# Mutating an antibody against a putative pterin-4-alpha-carbinolamine dehydratase

The surface this antibody Fv covered on its target, a putative pterin-4-alpha-carbinolamine dehydratase, combined helices with loops, among them a lysine-rich C-terminal tail. All structures and binding changes described here were predicted by computation, and none was observed in an experiment.

Target sequence: MSTLTVDELVRKKCSPCEGGIPPVPADEARALLTHIEGWKLADDGTRIKRSWTAKNFMAAIDFFNKVAELAEQDGHHPDLHLEGYRNVSIELWTHAIGGLSENDFILAAKINQLPIKIKK

Starting antibody: VH: QVQLQQSGAELMNPGASVKISCKSTGYPVEFRYTEWVKQRPGHGLEWMGEILAIVNERNHNEKFKGKAIFTADASSNTAYMELSSLTSEDSAVYYCARGPPGNYDYFAYWGQGTLVTVSA VL: DVLMTQTPLSLPVSLGDQASISCRSSQTLLYDDDFDDLEWYLQKPGQSPKLLIYKASNRESGVPDRVSGSGSGTDFTLKISRVEAEDLGVYYCFQTFSLPPTFGGGTKLEIK

The predicted pose of the binder on its target:
Amino acid sequence: MSTLTVDELVRKKCSPCEGGIPPVPADEARALLTHIEGWKLADDGTRIKRSWTAKNFMAAIDFFNKVAELAEQDGHHPDLHLEGYRNVSIELWTHAIGGLSENDFILAAKINQLPIKIKK
Amino acid sequence: QVQLQQSGAELMNPGASVKISCKSTGYPVEFRYTEWVKQRPGHGLEWMGEILAIVNERNHNEKFKGKAIFTADASSNTAYMELSSLTSEDSAVYYCARGPPGNYDYFAYWGQGTLVTVSA
Amino acid sequence: DVLMTQTPLSLPVSLGDQASISCRSSQTLLYDDDFDDLEWYLQKPGQSPKLLIYKASNRESGVPDRVSGSGSGTDFTLKISRVEAEDLGVYYCFQTFSLPPTFGGGTKLEIK
């Protein structure tokens, strides 16, 4: 079971993930997610997702621009979803292995540090 | 516990530049806005600007654009503000400040202040 | 820019008095349905500012309950029910609703 903390994850940089490397097992994913607030493991164990209700459309776009900058720096890119002009969700998975890699948890932990104005 | 430790007082000649440091303990500097605040004698507090280093974002109070440059160094966990072309108007105490994690933008943590005196 | 107007500029008191400080913003600081982006800071002589109240009415940890914030929208008040020596200094209101964030001009709480 992984003992990585949020502090350790946010200090890592994503690295290229080659096919043939086994995905992070569901039990390890759940353990990591106990430290990474708001992210849910998909039922099939292949993706993690977090959702927000942004204050408005521009708040959602501003948040995505920050996520995009982060993703470009790390070379690992999430799926970004904006529906109903302010309902944001982000999914993370590693296409090369069809499941979760350490990169997905690194980026989830980093995304959690980014500011977003939300509707309460 | 988060603490912000600023560099010591500076006595400067007009036209020079000065670089003020703000070292953080307890949290990575690049994942929170570092705020900079000016206080001249007999004047109140003035927000100068901020940096969110992980995404290369800088916001300036327009009054200080061109006067102040914000940087951060993750390896030393230190934020910096450089003031250029110093005049008597730049004689002030300068504070760094930081908000708590998350979506709240209030300044819970403050450095002790750095006095800059620009000689006549 | 959002203008923050504090009154009074100086508030002389005796120890044990009730004190009340007003802050008015040039525009609403209320998020649509939730909270006001309004803070109160105290700066004692020779010290850095210290957060007292966040989101208009929430006391920061370690702030005594004789210090309270109230108000919403454009009109905000800081009250001290029984002034003690440790309460003396300059009080600033502060908004982060829009860039640039701005402080009020300050209210000096001092002994008569």
């Amino acid at each position: 079971m992984s003992t990585l903390t949020v502090d350790e994850l946010v200090r890592k940089k994503c690295s290229p993930c080659e096919g043939g490397i086994p995905p992070v097992p569901a039990d390890e994913a759940r353990a990591l997610l106990t430290h990474i607030e708001g992210w849910k493991l998909a039922d099939d164990g292949t993706r993690i997702k977090r959702s927000w209700t942004a204050k408005n459309f521009m708040a959602a776009i501003d948040f995505f621009n920050k996520v995009a900058e982060l993703a470009e720096q790390d070379g690992h890119h999430p799926d970004l979803h904006l529906e109903g002009y302010r309902n944001v969700s982000i999914e993370l998975w590693t296409h090369a292995i069809g499941g979760l890699s350490e990169n997905d948890f690194i980026l989830a932990a980093k995304i959690n540090q980014l500011p977003i104005k939300i509707k309460k | 516990q988060v603490q912000l430790q600023q560099s010591g007082a500076e006595l400067m000649n007009p036209g020079a530049s000065v670089k003020i440091s703000c070292k953080s303990t307890g949290y990575p500097v690049e994942f929170r806005y570092t705020e900079w605040v000016k206080q001249r004698p007999g004047h109140g507090l003035e927000w100068m600007g901020e940096i969110l280093a992980i995404v290369n974002e800088r916001n300036h109070n327009e009054k200080f654009k061109g006067k102040a440059i914000f940087t951060a160094d993750a390896s030393s966990n230190t934020a910096y503000m450089e003031l250029s072309s110093l005049t008597s108007e730049d004689s002030a105490v300068y504070y760094c400040a930081r908000g708590p994690p998350g979506n709240y933008d209030y300044f819970a943590y403050w450095g002790q202040g750095t006095l800059v005196t620009v000689s006549a | 820019d959002v203008l923050m107007t504090q009154t009074p500029l100086s508030l002389p008191v005796s120890l044990g008095d009730q004190a009340s400080i007003s802050c008015r913003s040039s525009q609403t600081l209320l998020y649509d349905d939730d909270f006001d982006d309004l803070e109160w800071y105290l700066q004692k002589p020779g010290q850095s500012p210290k957060l007292l109240i966040y989101k208009a009415s929430n006391r920061e940890s370690g702030v005594p309950d004789r210090v309270s914030g109230s108000g919403s929208g454009t009109d905000f008040t800081l009250k001290i029910s029984r002034v003690e020596a440790e309460d003396l200094g300059v009080y600033y209101c502060f908004q982060t609703f829009s860039l640039p964030p701005t402080f009020g001009g300050g209210t000096k709480l001092e002994i008569k």

Antibody residues carry H: or L: for the heavy or light chain, and target residues have no prefix. Numbering runs sequentially along each chain. Each candidate was made from, and compared with, the best design so far, called the parent sequence.

## The helical face and the tail

The first candidate was H:I54W, which on this prediction would make binding weaker. In CDR-H2, H:Ile54 had rested against Leu70 and hydrogen-bonded to Gln73 through its backbone. The tryptophan variant could not be placed reliably, though its large ring may have been too bulky beside this helix.

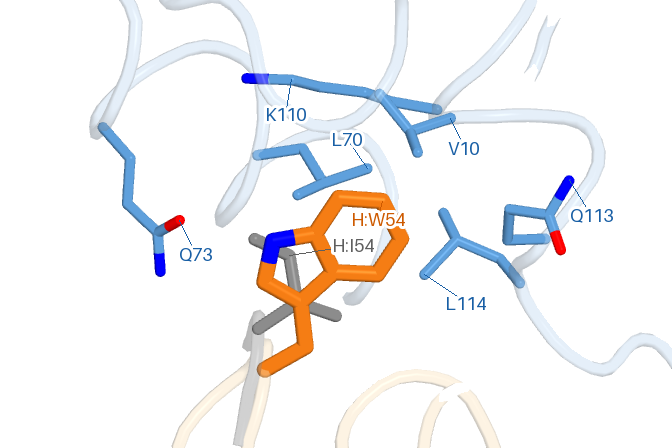
H:I54W near Leu70, Gln73 and Leu114, with the old side chain in gray, the new one in orange and target residues in blue. Dashes in these pictures mark polar contacts in a single prediction; the description keeps to bonds found in a majority of the models.

By the model's reckoning, H:F31Y + H:Y33N + L:D32F was a far weaker binder than the parent sequence. In CDR-H1, H:Phe31 had lain against Val10, Lys110 and Gln113, and H:Tyr33 against Pro115, while L:Asp32 in CDR-L1 only grazed Lys55. No dependable structure emerged. Losing the ring beside Pro115 was a plausible cost, but the mutations could not be separated.

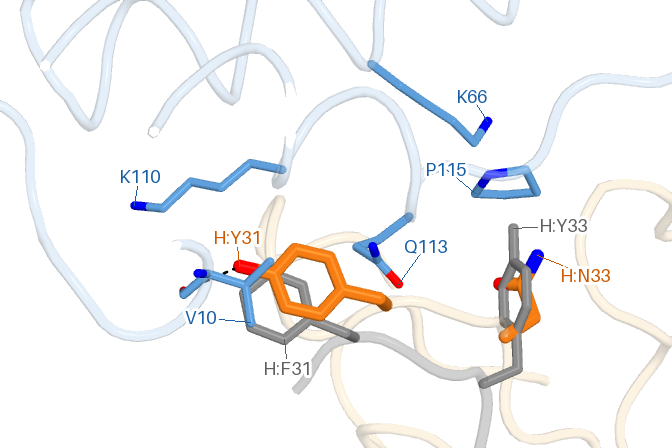
H:F31Y and H:Y33N with Val10, Lys66, Lys110, Gln113 and Pro115.

Next, L:D34E lowered predicted binding. The CDR-L1 aspartate had touched Lys120 at the tip of the tail. Glutamate kept the charge and added a methylene, but its placement was uncertain, leaving the loss unexplained.

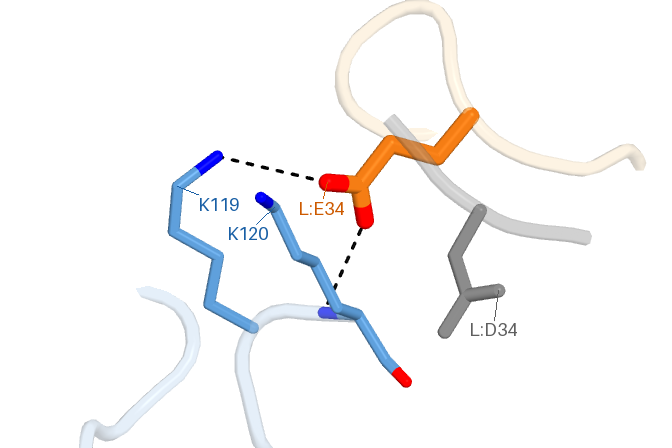
L:D34E beside Lys119 and Lys120.

On this prediction, H:Y104A would strengthen binding. The CDR-H3 tyrosine had made no lasting contact with the target, whereas alanine nestled against Lys117, and H:Pro28 gained contact with Val10. Removing the ring perhaps let the loop settle closer to the tail. This candidate became the parent sequence.

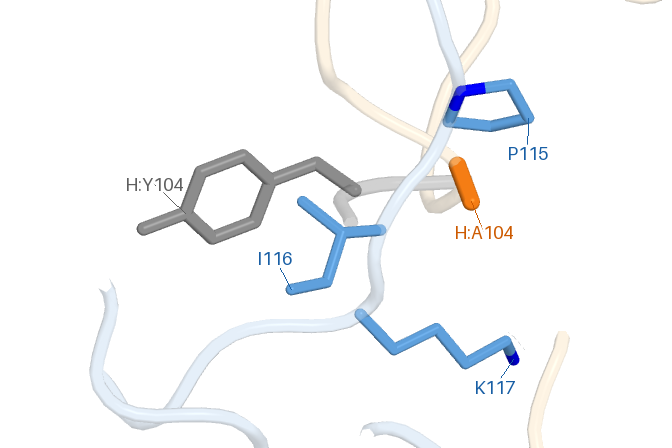
H:Y104A near Pro115, Ile116 and Lys117, with the old binder laid onto the new pose.

## CDR-H1 and the loops around it

Taken alone, H:F31Y gave a weaker binder by the model's reckoning. Phenylalanine now sat against Leu70, Lys110 and Gln113, and tyrosine touched the same residues. Its hydroxyl gained no hydrogen bond to the target, but the contacts offered no clear reason for the drop.

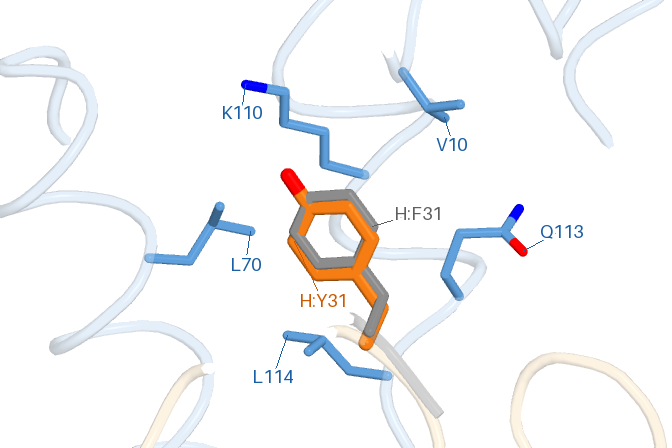
H:F31Y among Val10, Leu70, Lys110, Gln113 and Leu114.

The combination H:Y33R + L:N58S + L:T96A sharply lowered predicted binding. H:Tyr33 had leaned on Pro115, L:Asn58 in CDR-L2 had no persistent target contact, and L:Thr96 in CDR-L3 brushed Lys117. The new complex was too uncertain to read. Arginine replaced a ring with a positive charge near Lys66, a possible mismatch that was never tested alone.

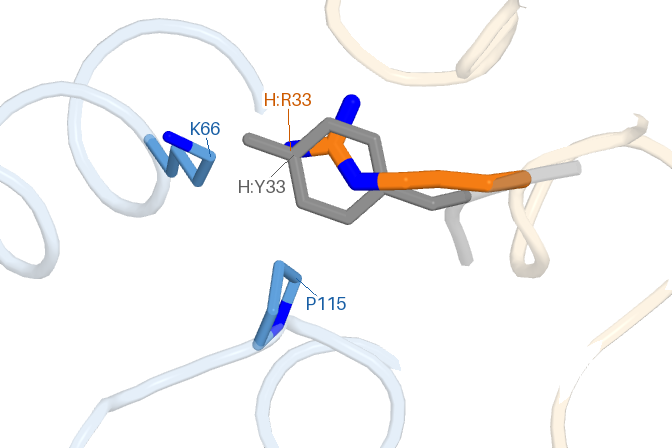
H:Y33R near Lys66 and Pro115.

On this prediction, H:F31Y + H:P101K + L:D34L would make binding much weaker. H:Phe31 had met Leu70, Lys110 and Gln113, H:Pro101 in CDR-H3 had skimmed Asn112 and Gln113, and L:Asp34 had formed a salt bridge with Lys119. The model found no trustworthy arrangement. Removing an acid and adding a lysine may both have been unwelcome on such a basic surface.

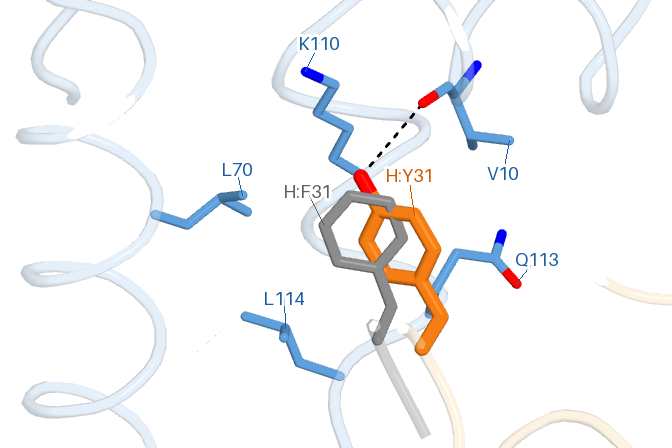
H:F31Y with Val10, Leu70, Lys110, Gln113 and Leu114.

By the model's reckoning, H:F31Y + H:R32Q + H:N103T was a stronger binder than the parent sequence. H:Tyr31 kept the phenylalanine's partners and also reached Leu114. Like the residues they replaced, H:Gln32 only brushed Gln113, and H:Thr103 only brushed Pro115 and Ile116. Elsewhere, H:Ile54 traded its hydrogen bond to Gln73 for contact with Glu69.

Because H:F31Y alone had fared worse, the gain appeared to need one or both companions, perhaps through the removal of arginine's positive charge. All three mutations were carried forward.

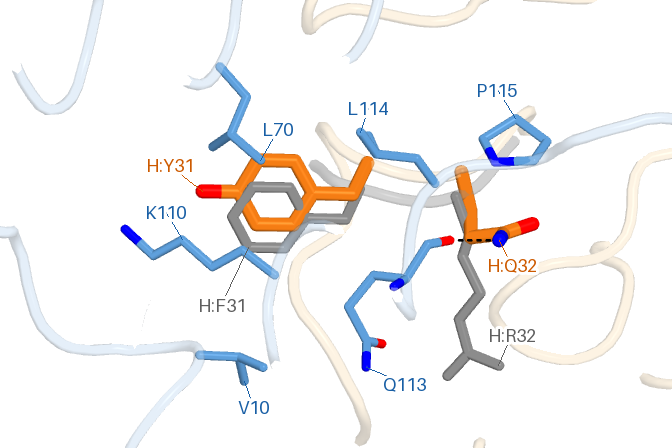
H:F31Y and H:R32Q near Leu70, Lys110, Gln113, Leu114 and Pro115.

With H:Q32F + H:P101K + L:D34L, predicted binding fell steeply. H:Gln32 had been at the edge of Gln113, H:Pro101 had pressed against that residue, and L:Asp34 had lightly touched Lys119 and Lys120. No reliable structure resulted. H:P101K and L:D34L had now appeared together in two large losses, casting suspicion on the pair without singling out either.

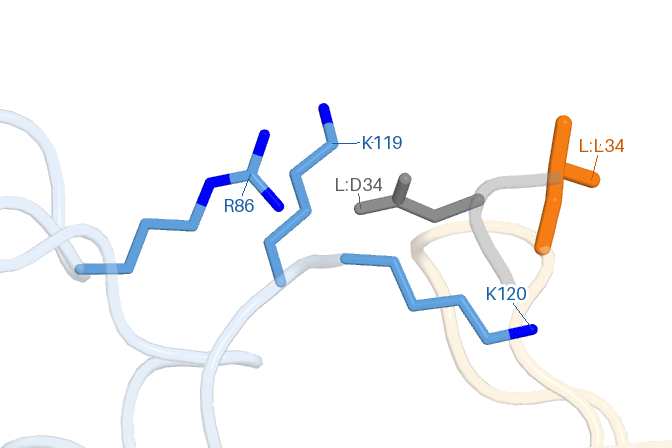
L:D34L near Arg86, Lys119 and Lys120.

On this prediction, H:Y31D would weaken binding greatly. Tyrosine had spanned Leu70, Lys110, Gln113 and Leu114, but aspartate reached only Gln113. H:Gly26 also lost its backbone hydrogen bond to Arg11, and H:Pro28 left Val10. Gains elsewhere, including a salt bridge from H:Glu57 to Lys66, did not compensate. Despite the nearby lysine, this site seemed to need a broad ring more than a negative charge.

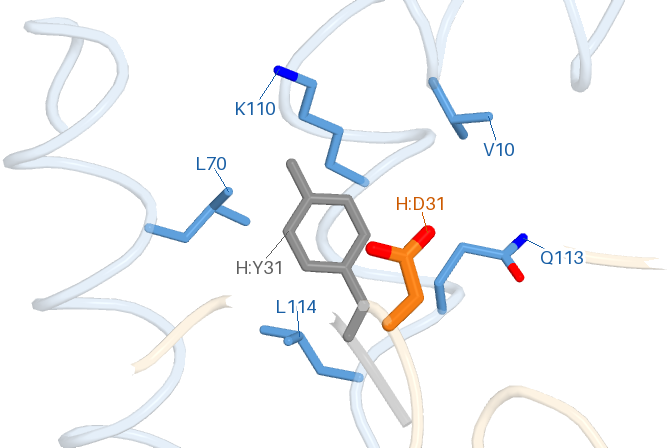
H:Y31D among Val10, Leu70, Lys110, Gln113 and Leu114.

## The heavy-chain loops along the helices

By the model's reckoning, H:Q32T + H:G102H + L:D34Q bound far more weakly than the parent sequence. H:Thr32 lost the glutamine's faint contact with Gln113. In CDR-H3, H:Gly102 had made backbone-to-backbone hydrogen bonds with Asn112 and Gln113, whereas histidine bonded to the Asn112 backbone and lay against Gln113. L:Gln34 touched Lys119 and hydrogen-bonded to Arg86, where aspartate had only skimmed the tail.

H:Tyr27 gained hydrogen bonds to Gln113, but CDR-H1 lost contacts with Val10, Arg11 and Leu70. The new bonds may have been poor replacements for the glycine's close backbone fit, although no single mutation could be blamed.

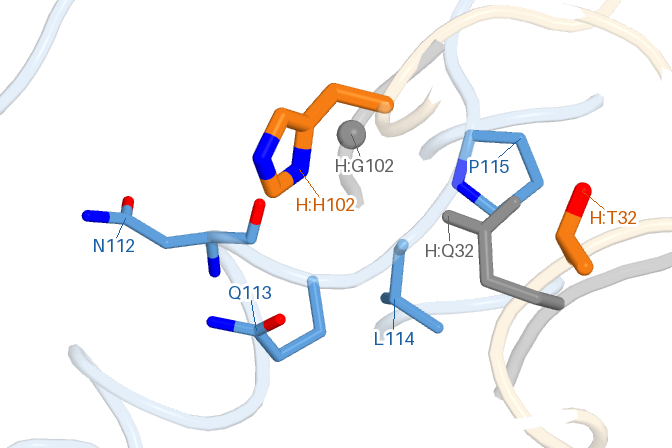
H:G102H and H:Q32T beside Asn112, Gln113, Leu114 and Pro115.

Here H:P28R raised predicted binding. The CDR-H1 arginine kept proline's contact with Val10, though it brought a like charge close to Arg11. H:Tyr31 gained a hydrogen bond to the Val10 backbone, and H:Ile54 recovered its bond to Gln73, while the H:Gly26 bond to Arg11 and contacts with Glu69 and Leu70 disappeared. Replacing the rigid proline may have let the loop reseat enough to outweigh the repulsion. This became the parent sequence.

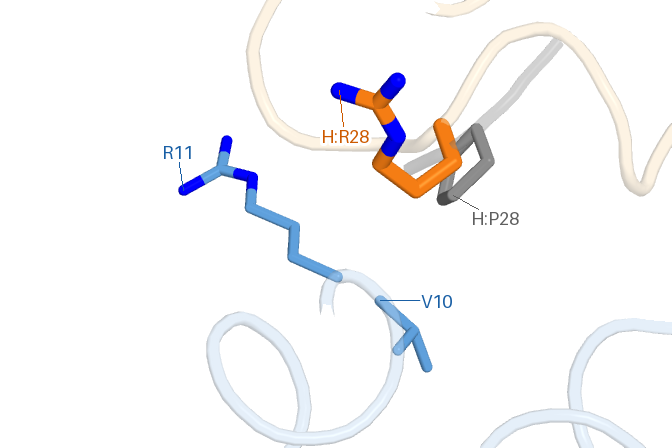
H:P28R beside Val10 and Arg11.

On this prediction, H:P101L + H:G102Y + H:D105Q, all in CDR-H3, would make binding far weaker. Leucine only skimmed Gln113 and its neighbors, where proline had sat snugly. Tyrosine reached Ile116 and Ile118 and bonded to the Asn112 backbone, but glycine's backbone pairing with Gln113 was gone. Glutamine gave up the salt bridge from H:Asp105 to Lys117, and H:Tyr31 lost its bond to Val10. The added hydrophobic contact apparently could not repay these combined losses.

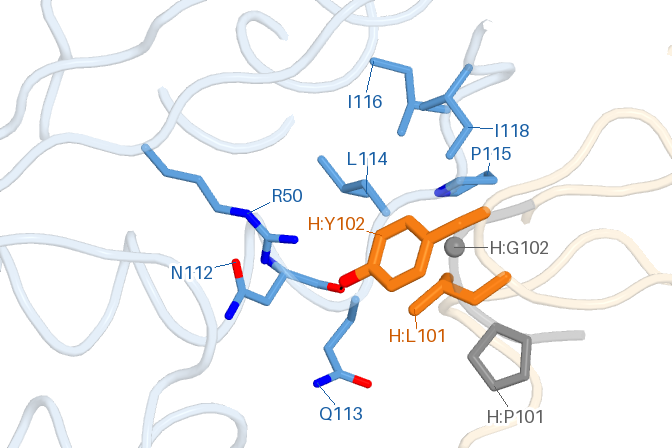
H:G102Y and H:P101L near Asn112, Gln113, Ile116 and Ile118, with the old binder laid onto the new pose.

By the model's reckoning, H:I54A was a stronger binder than the parent sequence, and it was kept. Alanine preserved the backbone hydrogen bond to Gln73, which needed no large side chain. H:Tyr31 settled against Val10, and Lys66 gained a hydrogen bond from H:Tyr33 and a salt bridge from H:Glu57. Meanwhile, L:Tyr31 lost a hydrogen bond to Asn56, and L:Asp34 its salt bridge to Lys119. Together with the tryptophan result, this suggested that less bulk let CDR-H2 fit the helix better.

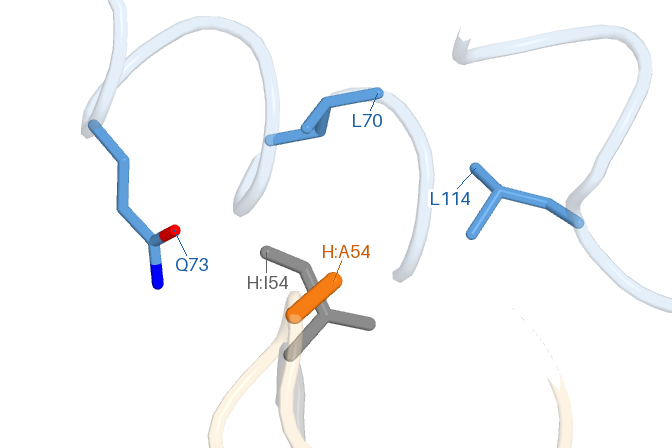
H:I54A near Leu70, Gln73 and Leu114.

## What the predictions favored on this surface

The best design carried H:P28R + H:F31Y + H:R32Q + H:I54A + H:N103T + H:Y104A and an unchanged light chain. It was predicted to bind far better than the starting antibody, with a confidently modelled interface.

Final antibody: VH: QVQLQQSGAELMNPGASVKISCKSTGYRVEYQYTEWVKQRPGHGLEWMGEILAAVNERNHNEKFKGKAIFTADASSNTAYMELSSLTSEDSAVYYCARGPPGTADYFAYWGQGTLVTVSA VL: DVLMTQTPLSLPVSLGDQASISCRSSQTLLYDDDFDDLEWYLQKPGQSPKLLIYKASNRESGVPDRVSGSGSGTDFTLKISRVEAEDLGVYYCFQTFSLPPTFGGGTKLEIK

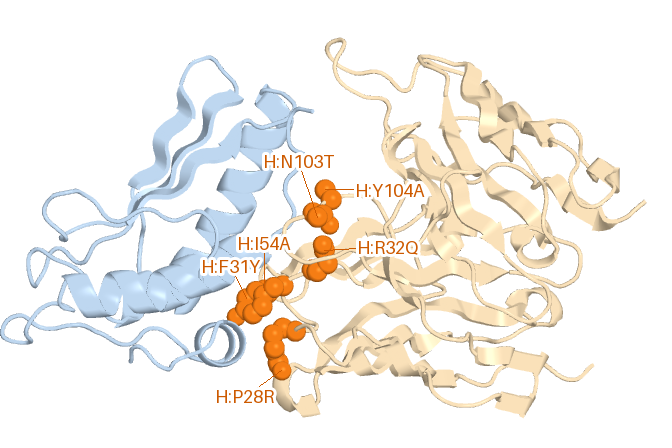
The final complex, with the target in pale blue, the antibody in pale orange and side chains that differ from the start as orange spheres.

Along the helices, the predictions favored an aromatic ring at H:31 against Val10, Lys110 and Gln113, with tyrosine succeeding only alongside H:R32Q + H:N103T. Arginine suited H:28 despite the neighboring Arg11. H:Tyr33 and H:Leu52 covered Lys66 and Pro115, while H:Pro101 and the backbone of H:Gly102 held Gln113. Small side chains were preferred at H:54 and H:104.

Acids met the target's positive charges: H:Glu57 paired with Lys66, H:Asp105 with Lys117, L:Asp32 with Arg86, and L:Asp37 with Lys55 and Lys117. L:Asp34 lay against the last lysines of the tail, and no candidate that changed it improved.

The predictions argued most directly against tryptophan at H:54, aspartate at H:31 and glutamate at L:34. With less certainty, since these changes came only in combinations, they also discouraged replacing H:Tyr33 or H:Pro101, enlarging H:Gly102, or neutralizing the acids that faced the tail.